# Fitting a minibinder to a VapC toxin

An aspartate sat at the rim of the binding site, placing a negative charge beside a patch of hydrophobic side chains. It belonged to the target, a VapC family toxin from a type II toxin-antitoxin system of Halobacteriales. All structures and binding effects here were model predictions, and experiments might show otherwise.

Target sequence: MTRTVVDTSALIALLYPDDRHNRRAVSLLQAAAADGAISINPVVYAELAADPYFESHEQLDAFLDDTGIGIEELPHDALFHAGEAFQTYLDRRGDGLQCGECGHQTTYECGGCGAPVTARQHVPADFLIGAHAETADELVTFDRGFYRDYFDVECRTVRE

Starting binder, 75 residues: GREEAVRRVLERIRELEESGQISAADAEDLRESFRDAVENPGESIALAKRFWIKLVFRVPDLETVEEIMEAVAEI

Predicted complex (target, then binder):
């Protein structure tokens, strides 16, 4: 049986029928469910809980029960690897700030002390998801380039 | 009308069960979920979404899911 990990954006796409990726998410998740078990890690649970689709943990738990999606904890070596992959990302990105709207990188100086303002450095959920997917057979995601750049993962694809 | 659309959904679930495409347990769970949505109009949108999620994960192909949901939309 195939073990598949799924990222947050793929599940959000499933939840909203008008999402531009809805049909693709449905196809990927149907195929994964037919082949075996689907899992998320706890950070994906928290990201789903932040979406207004779920008004309580009982609703989110019911969704996981209805779909058969399990929650898996990561062992320490996978968690440590997520941190290592994030350091590689930081080394490649550099110290600039990136605009959330257009992606342009720029710099600011602190108005109080004149020091350059730098991006906050904490591990994003995507690195935990990538490390989780390395413990499994496949990953369902729409951002295959990111995961392949930092992790040894097999991304599930839909028919051509 | 409405009664015909309800019958169409239930008939399609029965056909999937009889052909072996879904298990008897899954068919019963789908029927129960569908009836909840039909019988509770104050929560029908949320219950219909839950039914749709269950269809996606139990029914083997997307065309069949879409066919069933087209009938649901007539309700």
């Amino acid at each position: 049986m195939t073990r598949t990990v799924v990222d947050t954006s793929a599940l959000i796409a499933l939840l909203y029928p008008d999402d531009r990726h809805n049909r693709r998410a449905v196809s990927l998740l149907q195929a994964a469910a037919a082949d075996g078990a689907i899992s998320i890690n706890p950070v994906v649970y928290a990201e789903l809980a932040a979406d207004p689709y779920f008004e309580s943990h009982e609703q989110l738990d019911a969704f996981l029960d209805d779909t058969g999606i399990g929650i898996e904890e990561l062992p320490h070596d996978a968690l440590f690897h997520a941190g290592e992959a994030f350091q590689t990302y930081l080394d490649r990105r550099g110290d600039g700030l990136q605009c959330g709207e257009c992606g342009h990188q720029t710099t600011y100086e602190c108005g109080g002390c004149g020091a350059p303002v730098t991006a906050r450095q904490h591990v994003p959920a995507d690195f935990l998801i990538g490390a989780h997917a390395e413990t499994a057979d496949e990953l369902v995601t729409f951002d295959r380039g990111f995961y392949r750049d930092y992790f040894d993962v097999e991304c599930r694809t839909v028919r051509e | 009308g409405r009664e015909e659309a309800v019958r169409r959904v239930l008939e399609r679930i029965r056909e999937l069960e009889e052909s072996g495409q879904i298990s008897a347990a899954d068919a019963e769970d789908l029927r129960e979920s569908f009836r909840d949505a039909v019988e509770n109009p104050g929560e029908s949108i949320a219950l219909a979404k839950r039914f749709w999620i269950k269809l996606v994960f139990r029914v083997p192909d997307l065309e069949t899911v879409e066919e069933i949901m087209e009938a649901v939309a007539e309700i």

The binder's third helix supplied most of the interface. Its R50, K54 and R58 gathered around that aspartate, target D66, while its W52, I53, V56 and F57 covered the patch around target L14 and V26. The following loop met target Q30, and helix 4 reached target R23.

Each variant was made from the template, meaning the best design so far, and compared with it. Below, residues belong to the binder unless marked as the target's.

## K49W + R58N

On helix 3, K49 grazed target Y53, and R58 hydrogen-bonded to the backbone of target D66. Checked in silico, the pair looked like a large downgrade. No reliable binding pose emerged. Asparagine may have been too short to reach that backbone, though the bulky tryptophan could also have contributed.

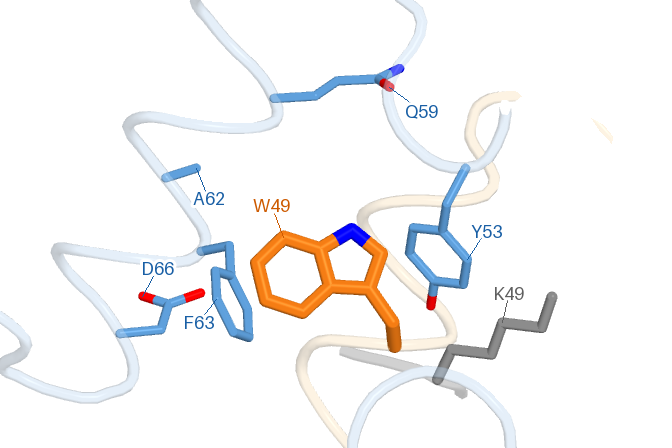
K49W near target Y53 and F63, with the old side chain gray, the new one orange and target residues blue. Dashes in these pictures mark polar contacts in a single prediction; the discussion ignores those that don't recur across predictions.

## F57Y + L62E + E66W

F57 lay against target L14, L29, A33 and T67. On helix 4, L62 touched target V26 and E66 paired with target R23. Introducing these edits was predicted to lower binding sharply. The binder's placement became uncertain, plausibly because polar groups entered hydrophobic contacts just as a salt bridge was removed.

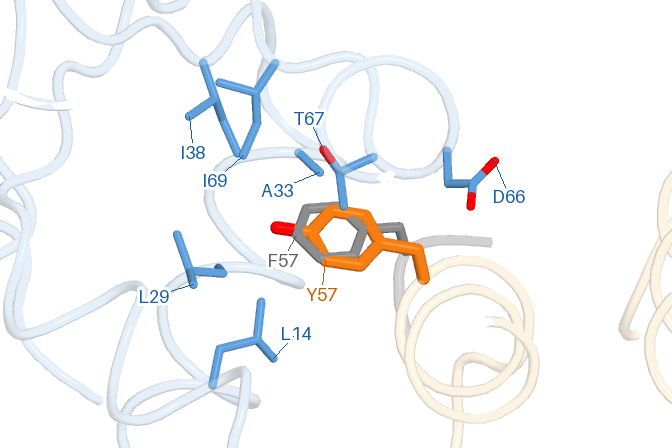
F57Y among target L14, L29, A33 and T67.

## K49V + R50D + I53H

K49 skimmed target Y53, R50 formed a salt bridge with target D66, and I53 rested on target L14 and F63. For this variant, predicted affinity declined steeply. No dependable complex resulted. The new aspartate probably repelled target D66, and histidine may have been too polar for the patch.

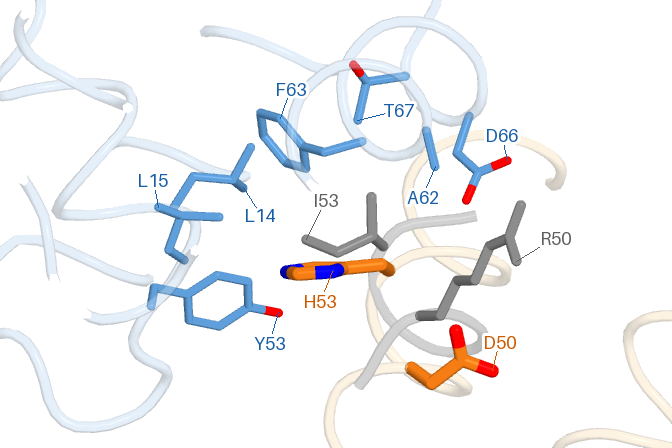
I53H and R50D with target L14, F63 and D66.

## K49M + I53L + L62D

K49 lay at the fringe by target Y53, whereas I53 covered target L14 and F63, and L62 covered target V26. In silico, this combination looked much worse. It had no trustworthy pose to inspect, but a charge beside valine or leucine's different branching could have spoiled the fit.

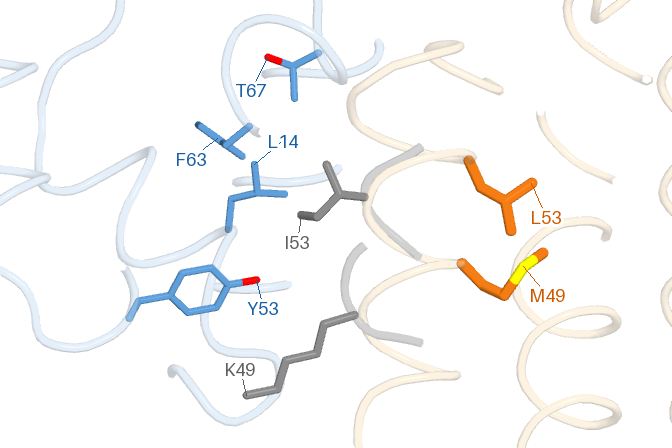
I53L and K49M laid onto the template's pose, near target L14, Y53 and F63.

## K49L + R58Y + E66T

K49 brushed target Y53, R58 bonded to the backbone of target D66, and E66 bridged to target R23. Making these edits was expected to weaken binding greatly. The model could not place the binder reliably, perhaps because polar links on both flanks of the patch were removed together.

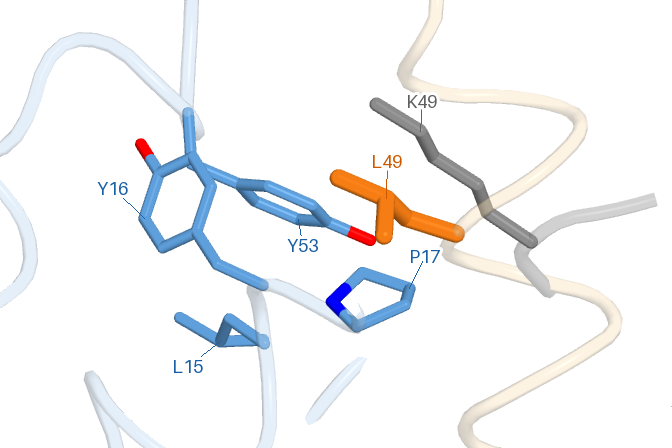
K49L beside target Y16, P17 and Y53.

## R50N + F57H

R50 paired with target D66, and F57 nestled among target L14, L29, A33 and T67. For this pair, computed affinity fell far below the template's. The docking was unresolved. Histidine kept a ring, but a smaller, more polar one that likely suited the pocket poorly, while asparagine gave up the positive charge.

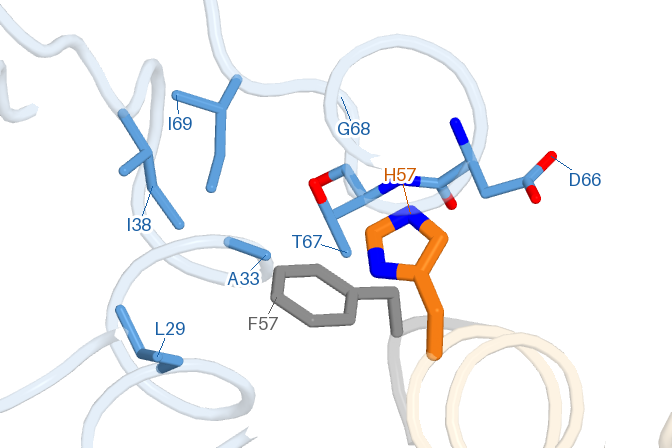
F57H near target L29, A33 and T67.

## R50N + K54R + P60H

R50 and K54 both formed salt bridges with target D66, and P60 in the loop lightly touched target Q30. Checked computationally, the set looked like a major downgrade. No clear pose was found. Less positive charge near the aspartate, or a loop loosened by losing proline, might have been responsible.

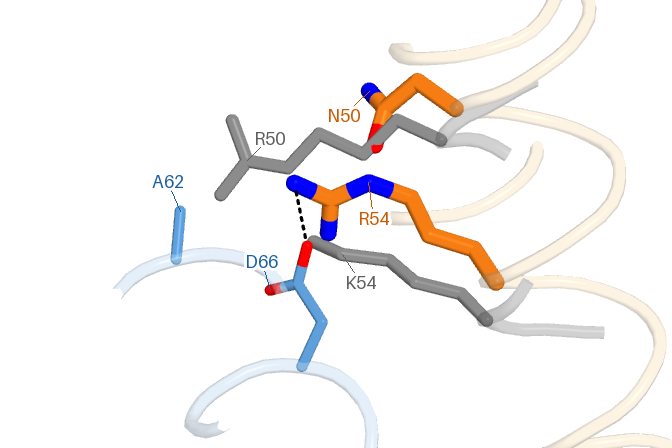
R50N and K54R beside target A62 and D66.

## V56E + D61T + L62H

V56 and L62 leaned on target V26. V56 also made a backbone hydrogen bond to target Q30, which D61 only grazed. Introducing the edits lowered predicted binding.

E56 kept valine's contacts, T61 had no lasting partner, and H62 lay against target R23. W52 shifted from target V26 to P17, and I53 left target L14. The polar replacements may have disturbed the neighbouring hydrophobic packing.

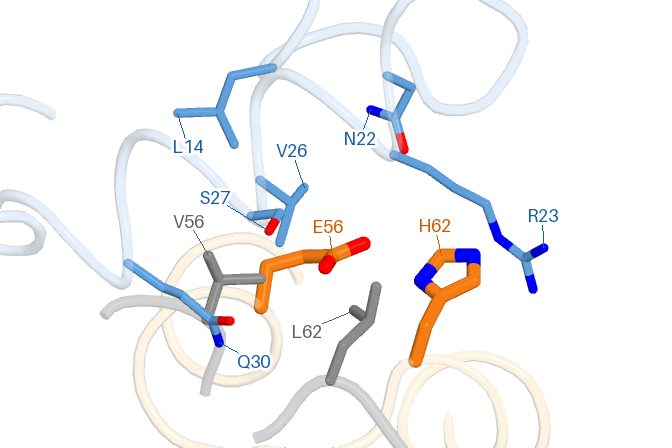
V56E and L62H with target R23, V26 and Q30.

## R50N + I53F + R58K

R50 and R58 held target D66, while I53 sat on target L14 and F63. For this variant, modelled affinity declined.

F53 additionally reached target L15 and T67, F57 gained target I38 and I69, and a backbone bond to target Q30 passed from V56 to P60. However, N50 and K58 scarcely met target D66. Broader packing apparently could not make up for the lost polar interactions.

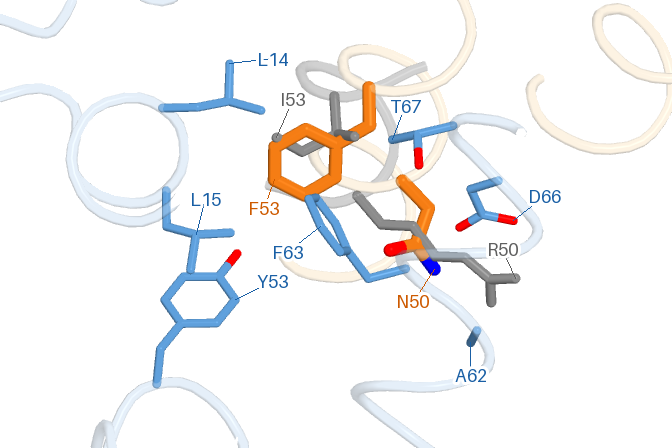
I53F and R50N with target L14, L15, F63 and D66.

## F57Q + R58E

F57 filled the space between target L14, L29, A33 and T67, and R58 bonded to the backbone of target D66. In silico, the pair looked far weaker. No credible pose remained. Glutamine probably replaced the aromatic packing poorly, and glutamate may have been repelled by the target's aspartate.

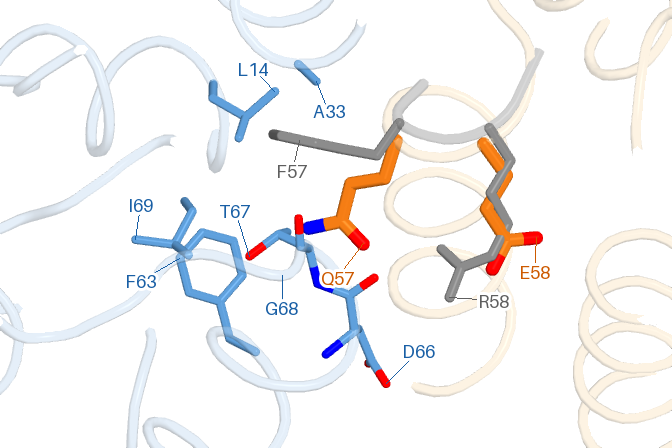
F57Q and R58E laid onto the template's pose, near target L14, A33 and D66.

## K49R + L62I + V65I

K49 and V65 made only glancing contact with target Y53 and Q30, respectively, while L62 rested on target V26. Introducing these edits was predicted to raise binding.

R49 now lay against target Y53 and I62 against target R23, while I65 stayed marginal. Arginine's flat guanidinium group suits an aromatic neighbour, and isoleucine kept position 62 hydrophobic, so either could have helped. All three edits were carried forward as the new template.

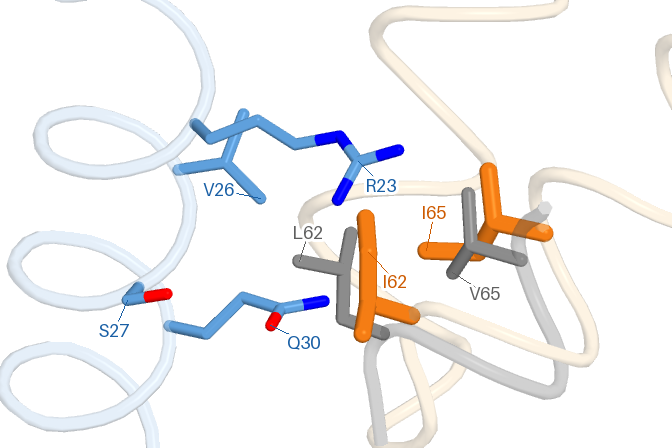
L62I and V65I near target R23, V26 and Q30.

## R49K + K54L

R49 pressed against target Y53, and K54 formed a salt bridge with target D66. For this pair, predicted affinity dropped.

K49 still touched target Y53 and added a hydrogen bond to its backbone. L54 touched target D66 without pairing with its charge, and R50 lost its packing there. Either a poorer fit around the aspartate or the loss of arginine could explain the decline.

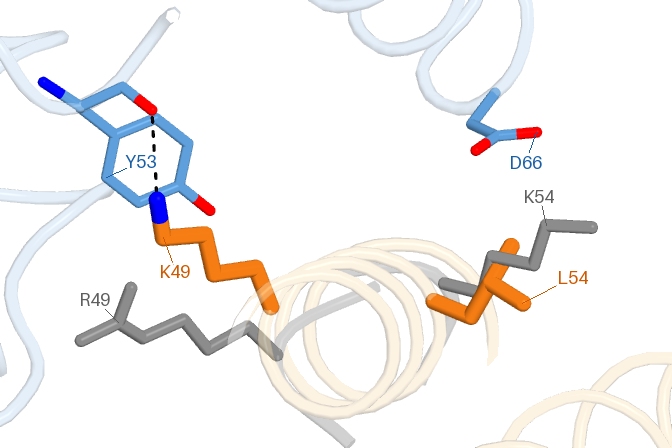
K54L and R49K with target Y53 and D66.

## W52L + V56G + I75A

W52 covered target L14, N22 and V26, V56 met target V26 and Q30, and the terminal I75 had no stable target contact. Checked in silico, this looked like a severe downgrade. The binding geometry was uncertain. Smaller side chains likely left the patch underfilled, and glycine may have destabilized helix 3.

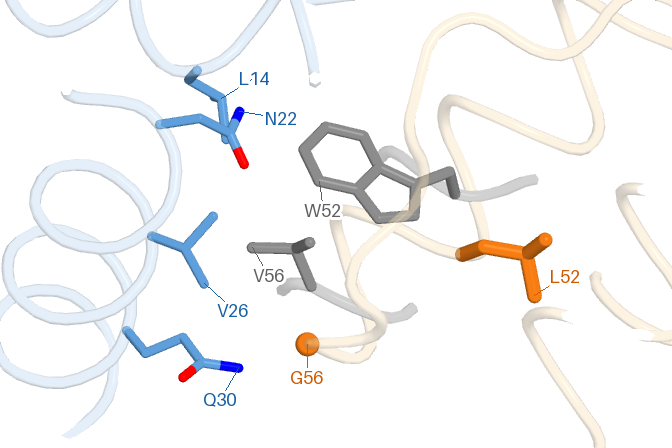
W52L and V56G laid onto the template's pose, near target L14, V26 and Q30.

## I65L + E66R

I65 just reached target Q30, and E66 paired with target R23. Introducing the pair was expected to reduce binding greatly. L65 only skimmed target V26 and Q30, but R66 put a positive charge close to target R23. Turning attraction into repulsion was the likeliest cause.

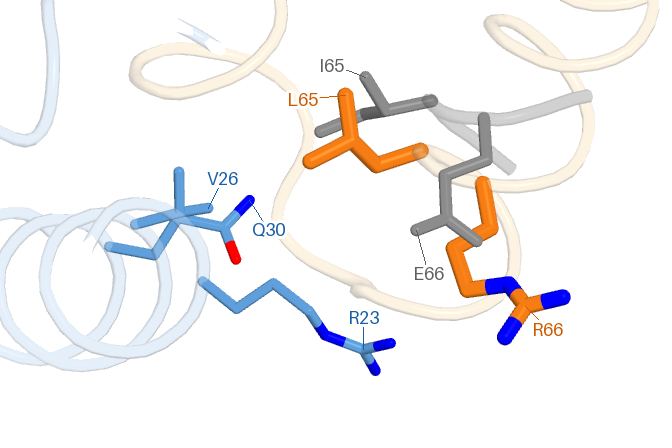
E66R and I65L with target R23, V26 and Q30.

## R12I + L47H

Neither R12 on helix 1 nor L47 on helix 3 consistently touched the target. For this variant, predicted affinity improved.

The new residues made no lasting target contact either, and K54 lost its salt bridge to target D66, so the contacts did not explain the gain. An effect on the binder's own fold was possible. Both edits joined the template.

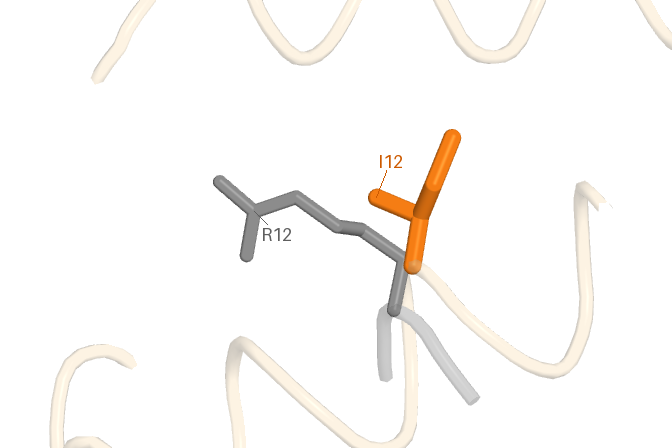
R12I, with no target residue near enough to be drawn.

## D26Q + S44A + W52F

D26 and S44 had no regular target partners. In this template, W52 hydrogen-bonded to the backbone of target L14 and lay against target P17 and V26. In silico, the edits looked like a wash.

F52 kept only target P17, and R50 lost its packing against target D66. A smaller aromatic ring seemed sufficient here, but the template stayed unchanged.

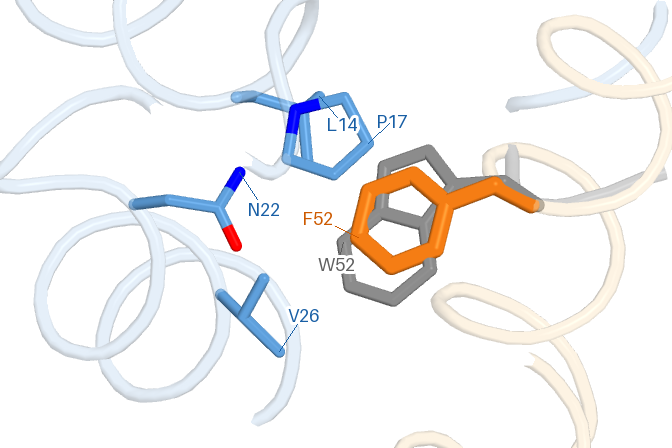
W52F among target L14, P17, N22 and V26.

## D29E + W52Y + D61S

D29 and D61 lacked persistent target contacts, while W52 engaged target L14, P17 and V26. Introducing these edits left predicted binding about the same.

Y52 rested on target P17 and hydrogen-bonded to target N22, and E63 gained a salt bridge to target R23. E29 approached the like charge of target D66, perhaps offsetting those gains. The edits were not kept.

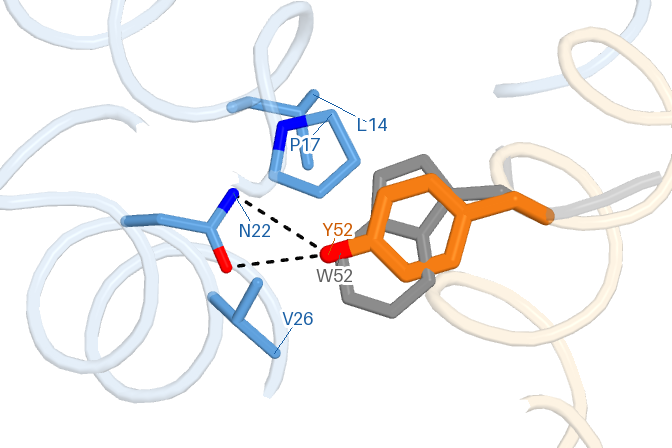
W52Y beside target L14, P17, N22 and V26.

## What this target wants from a binder

The best design carried R12I + L47H + K49R + L62I + V65I. It had a confidently modelled interface and was predicted to bind far better than the start.

Final sequence: GREEAVRRVLEIIRELEESGQISAADAEDLRESFRDAVENPGESIAHARRFWIKLVFRVPDIETIEEIMEAVAEI

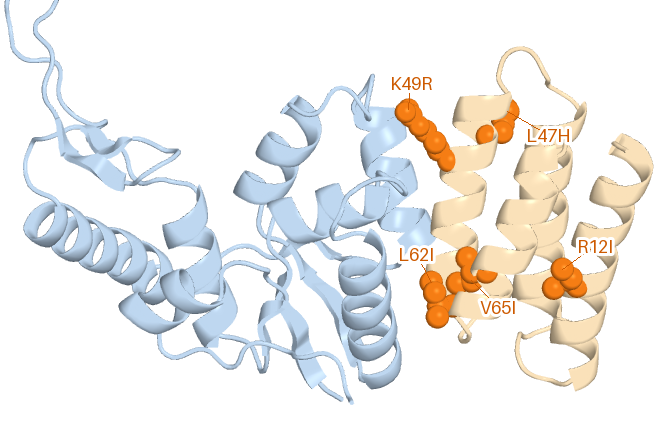
The whole final complex, with the target pale blue, the binder pale orange and side chains that differ from the start as orange spheres.

The predictions favored a hydrophobic centre on helix 3, with I53, V56 and F57 covering target L14 and its neighbours. Position 52 accepted tryptophan, phenylalanine or tyrosine against target P17. Around that centre, they favored complementary polar groups: R50 and R58 at target D66 with K54 alongside, E66 opposite target R23, and backbone hydrogen bonds from V56 and V59 to target Q30. At the edges, they favored arginine at 49 against target Y53 and a hydrophobic residue at 62.

Because every variant combined edits, these preferences remained inferences. On that footing, the predictions argued against polar replacements at 53, 56, 57 and 62, shrinking 52 and 56 together, giving up the arginines around target D66, and placing a positive charge opposite target R23.